# Editing an antibody Fv against a Hymenobacter J domain-containing protein

Target, a J domain-containing protein from Hymenobacter (residues unprefixed): MKEPPLQSYRARYAAFLLRWAQFSPALPKYYAALAQDRLRQKGHYGITDQQLYSLKNDGNMPDNPAIVDVLEELAKQYHPDKIRSEKDARKFLRTWEPRPGRKVQAALQAAA

Starting Fv (heavy chain H:, light chain L:, each numbered sequentially): VH: QVQLVQSGAEVKKPGASVKVSCKASGYSLGVYYIHWVRQAPGQGLEWIGKILTELDLAHFNQKFEDRATLTVDRSTSTVYMELSSLRSEDTAVYYCAKSNSGYLQYWGQGTTVTVSS VL: DIQMTQSPSSLSASVGDRVTITCRTSGNIDGYLAWYQQKPGKAPKLLIYNADILQDAVPSRFSGSGSGTDYTLTISSLQPEDFATYYCQHYYKGSYTFGGGTKVEIK

Predicted structure:
Amino acid sequence: MKEPPLQSYRARYAAFLLRWAQFSPALPKYYAALAQDRLRQKGHYGITDQQLYSLKNDGNMPDNPAIVDVLEELAKQYHPDKIRSEKDARKFLRTWEPRPGRKVQAALQAAA
Amino acid sequence: QVQLVQSGAEVKKPGASVKVSCKASGYSLGVYYIHWVRQAPGQGLEWIGKILTELDLAHFNQKFEDRATLTVDRSTSTVYMELSSLRSEDTAVYYCAKSNSGYLQYWGQGTTVTVSS
Amino acid sequence: DIQMTQSPSSLSASVGDRVTITCRTSGNIDGYLAWYQQKPGKAPKLLIYNADILQDAVPSRFSGSGSGTDYTLTISSLQPEDFATYYCQHYYKGSYTFGGGTKVEIK
Repeated sequence: MKEPPLQSYRARYAAFLLRWAQFSPALPKYYAALAQDRLRQKGHYGITDQQLYSLKNDGNMPDNPAIVDVLEELAKQYHPDKIRSEKDARKFLRTWEPRPGRKVQAALQAAA
Repeated sequence: QVQLVQSGAEVKKPGASVKVSCKASGYSLGVYYIHWVRQAPGQGLEWIGKILTELDLAHFNQKFEDRATLTVDRSTSTVYMELSSLRSEDTAVYYCAKSNSGYLQYWGQGTTVTVSS
Repeated sequence: DIQMTQSPSSLSASVGDRVTITCRTSGNIDGYLAWYQQKPGKAPKLLIYNADILQDAVPSRFSGSGSGTDYTLTISSLQPEDFATYYCQHYYKGSYTFGGGTKVEIK
């Protein structure tokens, strides 16, 4: 009997979101380049900067859990004082929703 | 396809409470938010609050913060909105709506709540 | 605490007319604005999100534009089924405020 994948996905996503809400404000300015270096050192290749931006900016859970581990590691190294407590992360999540992938209206202005 | 089915109409006296249900079906990956919006007769839309169902995190319009409660039964995918200390001006159609990114993509059919003596 | 001013509150138009509805905000909402259509006795229906992205299955005669504090819904050629009330709504930084609505009536 198959587990319902959507319920398992929702539980994993909720756990990720709580973790992300704790570490994401503590990421350093150039976190994508730093993360790429660490991911390569750990044997993880083919991760794009867009995947890293999508996680940090939009709260999108990656398929590869090493990405989350590396970003959390960077947050703890560079700005441990900006890591939210679980209580503060839950407070942040009360008002937060993921932003849809932005389409800047640049295409309309370029056509003008 | 996401569907939102709400409970039936309610008639209440002032001072009572009402609890409206919103059952979600269908699937949408990502974060699961249910919002509540009401509309008094002949009036516009008014946002009441939202709940992030997987973490039971509710956020309210300040106007309703003291009287509104949002709860979830995850086993039935049902969200409940309770409004207490009802007044005649709470007479409205109450809608639930699902968002993923703040805009309200899927709406329930509405539940009429009438508060009269 | 961003306020929404939707105008006009009502308008009369004929089939085939170009209709424009505006929504102004008291502060920058960075394009996080949606437009809804509501017919009597029905739930609202999403038309446009993120200021200018047309929801699936919505006719192309509907379009949205604007940025910052000024946003516009345009119906390029009004059809009989478009007589309804229209609402804007922002969803900026955990706030969800609706405009007052614009009733579009047959002339």

All structures and binding effects reported here are predictions, not measurements.

## 1. H:H59→N

H:H59, in CDR-H2, rests against T95. The edit decreases predicted affinity. No reliable pose emerges, but the smaller amide may be a poor substitute for the ring's packing surface.

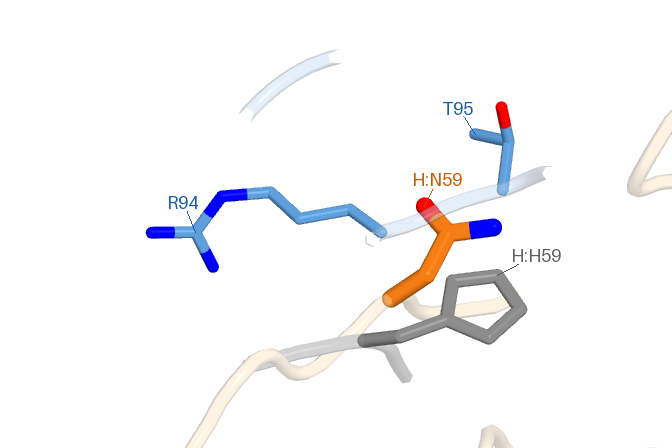
H:H59→N near R94 and T95, with the old side chain gray, the new one orange and target residues blue. These views use one predicted model apiece and draw its polar contacts as dashes; a bond that most other predictions lack is treated as absent in the text.

## 2. H:G102→R

H:G102, in CDR-H3, hydrogen-bonds to E97 through its backbone. Introducing arginine is a large setback for predicted binding, and the pose is uncertain. Although its charge complements E97, this close backbone approach probably leaves little room for a side chain.

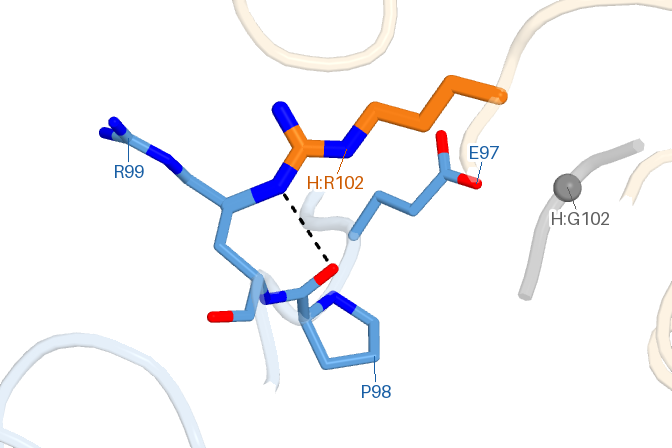
H:G102→R with target E97, P98 and R99.

## 3. H:S101→M

H:S101, also in CDR-H3, hydrogen-bonds to the P98 backbone and lies against P100. The computed call is strongly unfavorable. The variant cannot be placed reliably; methionine lacks the hydroxyl and may crowd the target loop.

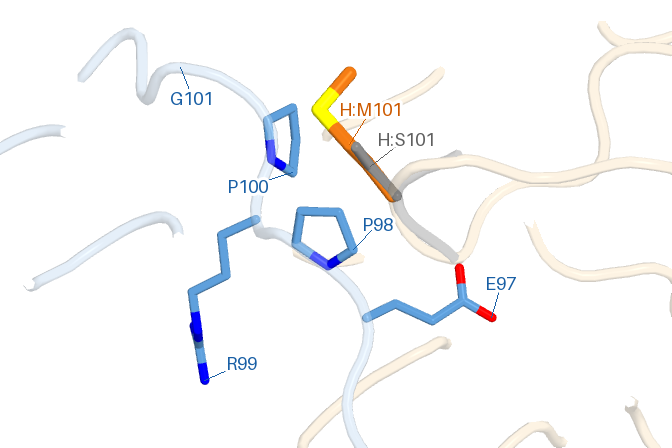
H:S101→M overlaid on the baseline pose, with target E97 through G101.

## 4. H:Y27→I + H:L55→F

H:Y27, in CDR-H1, has no stable target contact, while H:L55, in CDR-H2, touches A14. Predicted engagement falls far below the baseline, with no dependable pose. Phenylalanine could crowd the helix at A14, but the two effects cannot be separated.

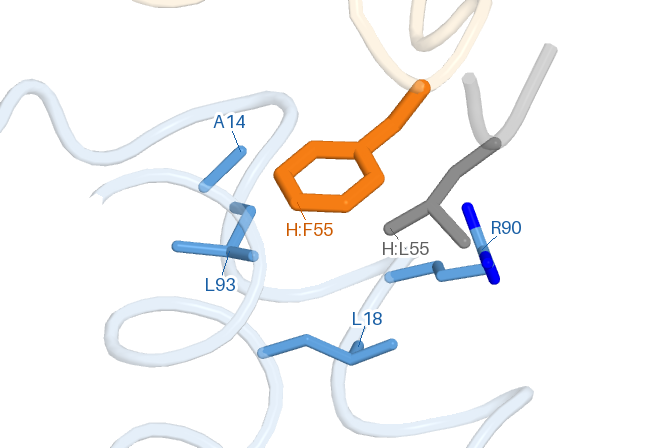
H:L55→F with target A14, L18, R90 and L93.

## 5. H:L55→V + L:Y32→S

H:L55 meets A14, and L:Y32, in CDR-L1, lies against R99. The variant shows greatly reduced predicted binding. Its pose is unresolved; both edits shorten a contacting side chain, so either could sacrifice packing.

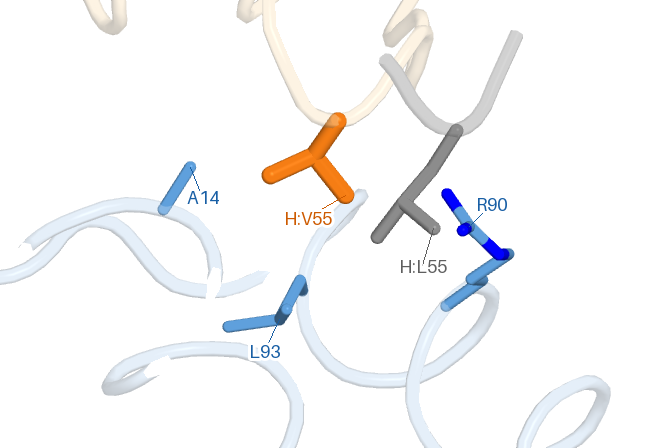
H:L55→V with target A14, R90 and L93.

## 6. H:Y33→F

H:Y33, in CDR-H1, hydrogen-bonds to the W96 backbone and packs against E97. The predicted binding call is a gain, and this candidate becomes the baseline. H:F33 packs against W96, E97 and P98, while L:Y32 picks up P100. Nonpolar fit against this loop appears to matter more than the hydroxyl's bond.

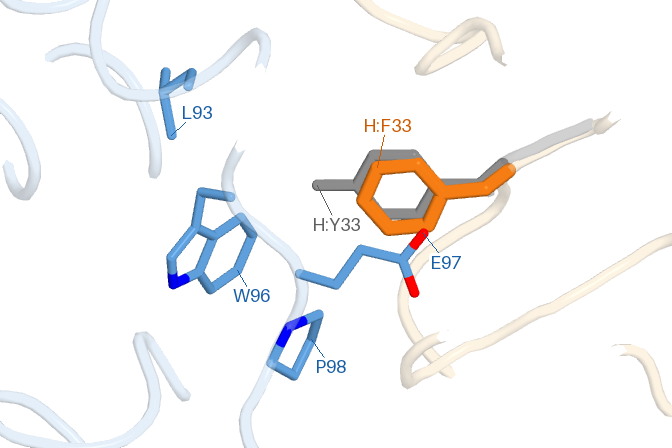
H:Y33→F with target L93, W96, E97 and P98.

## 7. H:Y27→F + L:Y96→H

H:Y27 now touches L6, and L:Y96, in CDR-L3, both hydrogen-bonds to and packs against E97. Together the edits sharply decrease predicted affinity, leaving the pose in doubt. Histidine may be too short to reach E97, though neither edit is tested alone.

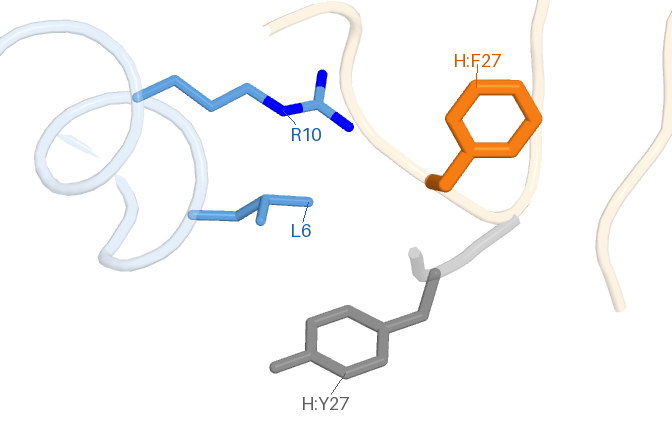
H:Y27→F overlaid on the baseline pose, with target L6 and R10.

## 8. H:S28→Y

H:S28, in CDR-H1, only grazes L6 and R10. Introduced into this baseline, tyrosine is a major setback for predicted binding. No trustworthy pose is available to explain why.

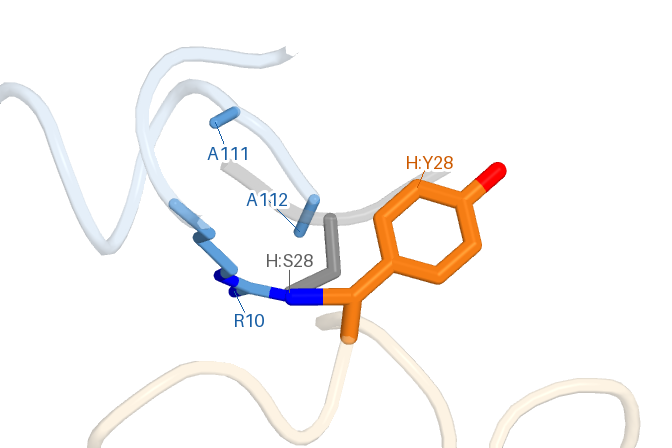
H:S28→Y with target R10, A111 and A112.

## 9. H:S99→A + L:Y91→N

H:S99, in CDR-H3, hydrogen-bonds to E97, and L:Y91, in CDR-L3, brushes P100. The computed call is unfavorable. H:A99 holds no contact, while L:N91 hydrogen-bonds to R99 through backbone and side chain.

The pose shifts, adding bonds from H:N100 to Q105 and from H:S101 to R99, and bringing H:S28 against A112. However, H:Y27 leaves L6, and both H:F33 and H:K50 lose W96. The new bonds apparently do not repay the disrupted fit.

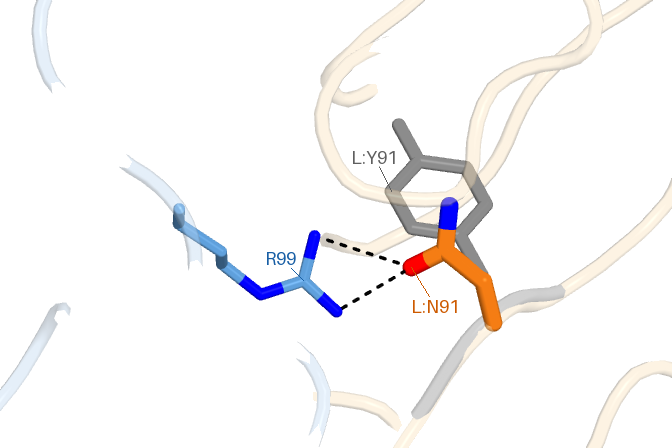
L:Y91→N with target R99, the old binder overlaid on the new pose.

## 10. H:L52→N + L:I53→L

H:L52, in CDR-H2, lightly touches L17, and L:I53, in CDR-L2, rests on R102. Modelled engagement is greatly reduced relative to the baseline, and the pose is unreliable. A polar amide beside L17 is one possible cause, but the light-chain edit may also contribute.

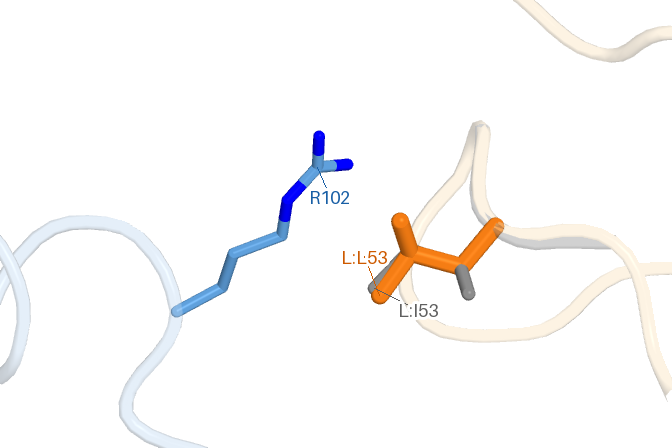
L:I53→L overlaid on the baseline pose, with target R102.

## 11. H:S28→E + L:D52→W

H:S28 skims L6 and R10, while L:D52, in CDR-L2, has marginal contact with R102. The variant shows much weaker predicted binding and no settled pose. An acid is added near one arginine and removed near another; the contacts do not reveal which edit matters.

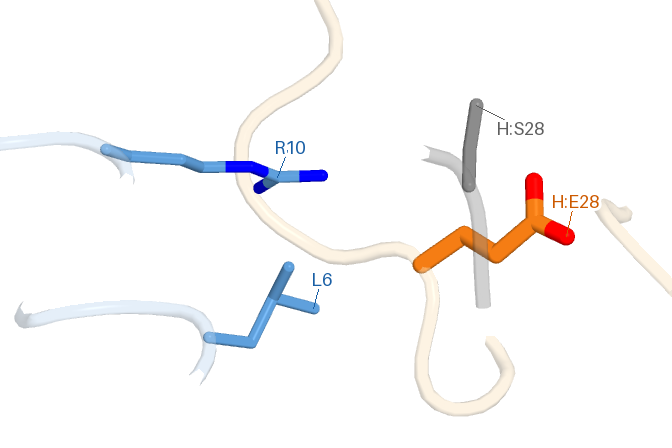
H:S28→E overlaid on the baseline pose, with target L6 and R10.

## 12. H:A58→T

H:A58, in CDR-H2, makes a backbone hydrogen bond to R94. The predicted binding call is a large loss. The pose is uncertain, but threonine's branched side chain might distort the backbone that supplies this bond.

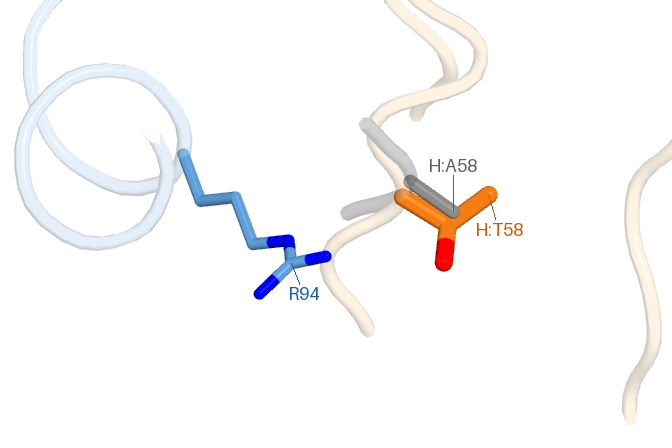
H:A58→T with target R94.

## 13. H:L29→Y

H:L29, in CDR-H1, touched Y9 in the starting design but has no stable contact in the baseline. The edit increases predicted affinity and is carried forward. H:Y29 packs against Y9, probably because the longer aromatic side chain reaches it more readily. The gain comes even though H:S99 loses its bond to E97, and H:S101 and L:Y32 no longer pack against P100.

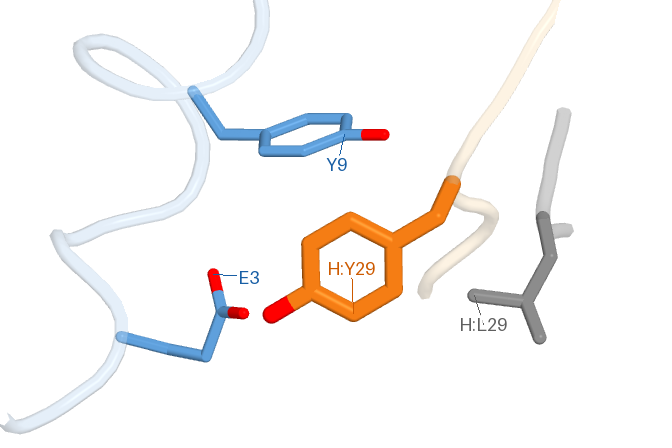
H:L29→Y with target E3 and Y9.

## 14. H:S28→Y + H:F33→I

H:S28 now lacks a stable contact, and H:F33 lies against W96. The pair is a large improvement for predicted binding and becomes the baseline. H:Y28 packs against L6 and R10, and H:I33 against E97. H:V31 gains L17, H:H35 bonds to E97, and H:K50 bonds to the T95 backbone, while L:Y32 and L:Y96 lose packing against R99 and E97, respectively.

H:S28→Y alone fared poorly in candidate 8, so its effect seems to depend on context. H:Y29, the smaller H:I33, or both may let the ring settle against the helix. Neither edit can take sole credit.

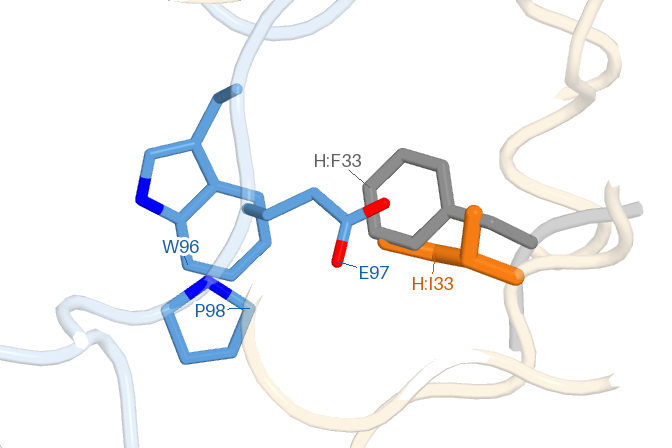
H:F33→I with target W96, E97 and P98.

## 15. H:L57→Y

H:L57, in CDR-H2, nestles against R90, L93 and R94. The computed call is strongly unfavorable, and the baseline stands. No convincing pose results; a rigid phenol may be too large for the space among L93 and the arginine side chains.

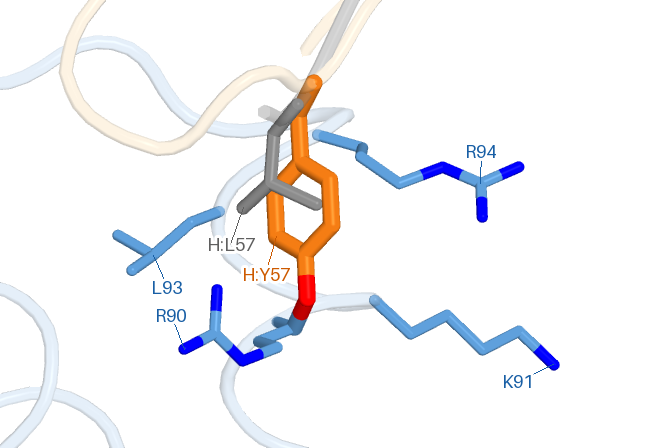
H:L57→Y with target R90, K91, L93 and R94.

## 16. H:Y28→I + H:G30→E

H:Y28 covers L6 and R10, and the H:G30 backbone hydrogen-bonds to Y9 and R10. Predicted engagement drops below the baseline. H:I28 only grazes L6, and H:E30 holds no contact. H:Y29 gains E3, P4 and L6, but H:E54 loses L17, H:S101 its bond to R99, and L:Y32 its contact with P100. Losing the ring, the glycine's close approach, or both probably loosens CDR-H1 on the helix.

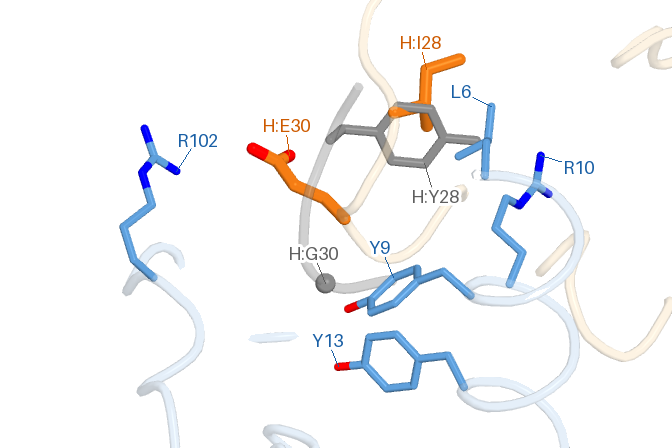
H:G30→E + H:Y28→I with target L6, Y9, R10, Y13 and R102.

## 17. H:L55→I

H:L55 sits against A14. The variant shows reduced predicted binding. H:I55 reaches L18 and L93 as well as A14, but the backbone bond from H:A58 to R94 disappears. Branching close to the backbone may displace CDR-H2, offsetting the extra packing.

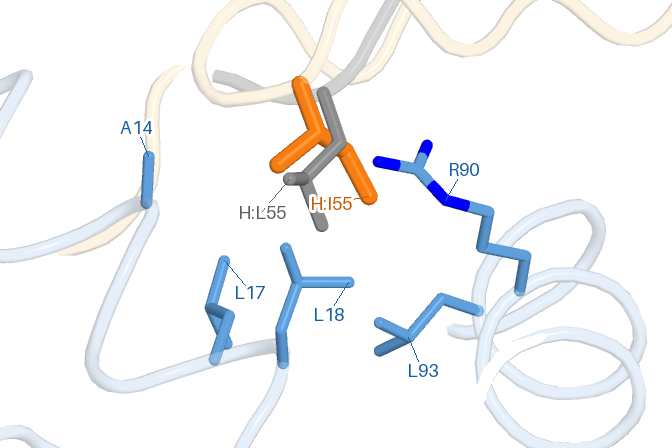
H:L55→I with target A14, L17, L18, R90 and L93.

## 18. H:H59→E

H:H59 packs against R94 and T95. The predicted binding call is a large loss. H:E59 scarcely reaches either residue and forms no salt bridge with R94. H:G30 and H:S101 lose their bonds to R10 and R99, respectively, and H:E54 leaves L17. Together with candidate 1, this suggests that the ring's packing is more useful here than an amide or a complementary charge.

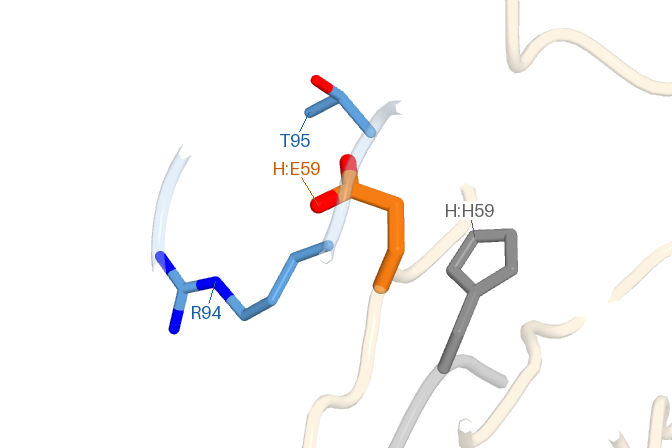
H:H59→E with target R94 and T95.

## Final design and target preferences

Candidate 14 is the best overall, carrying H:S28→Y + H:L29→Y + H:Y33→I, the last by way of phenylalanine. Its predicted binding is far better than that of the starting design, and its interface is modelled with confidence.

Final sequence: VH: QVQLVQSGAEVKKPGASVKVSCKASGYYYGVYIIHWVRQAPGQGLEWIGKILTELDLAHFNQKFEDRATLTVDRSTSTVYMELSSLRSEDTAVYYCAKSNSGYLQYWGQGTTVTVSS VL: DIQMTQSPSSLSASVGDRVTITCRTSGNIDGYLAWYQQKPGKAPKLLIYNADILQDAVPSRFSGSGSGTDYTLTISSLQPEDFATYYCQHYYKGSYTFGGGTKVEIK

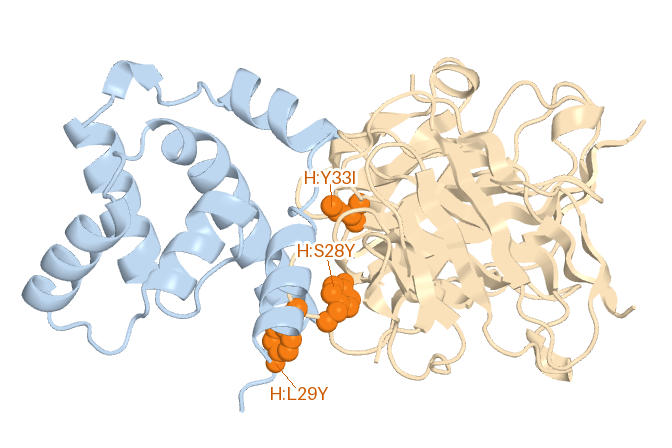
The final complex, with the target pale blue, the binder pale orange and side chains that differ from the start as orange spheres.

Along the target's N-terminal helix, the predictions favor aromatic packing by H:Y29 on Y9 and, alongside H:Y29 and H:I33, by H:Y28 on L6 and R10. H:G30 supplies backbone bonds, H:E54 forms a salt bridge with R10, and the aliphatic H:V31, H:L52 and H:L55 cover the Y13, A14 and L17 surface.

In the target loop, E97 is the polar hub, held by a salt bridge from H:K50 and hydrogen bonds from H:H35, H:S99, H:G102 and L:Y96. The predictions favor a nonpolar side chain at H:33 beside it, with small residues at H:101 and H:102. On the R90–T95 helix, they favor leucine at H:57, alanine at H:58 and the histidine ring at H:59.

The changes to avoid, according to these predictions, are added bulk at H:57, H:58, H:101 and H:102, replacement of H:L55 or H:H59, and charges chosen only because an opposite charge lies nearby. New contacts tend not to help when they cost existing backbone bonds.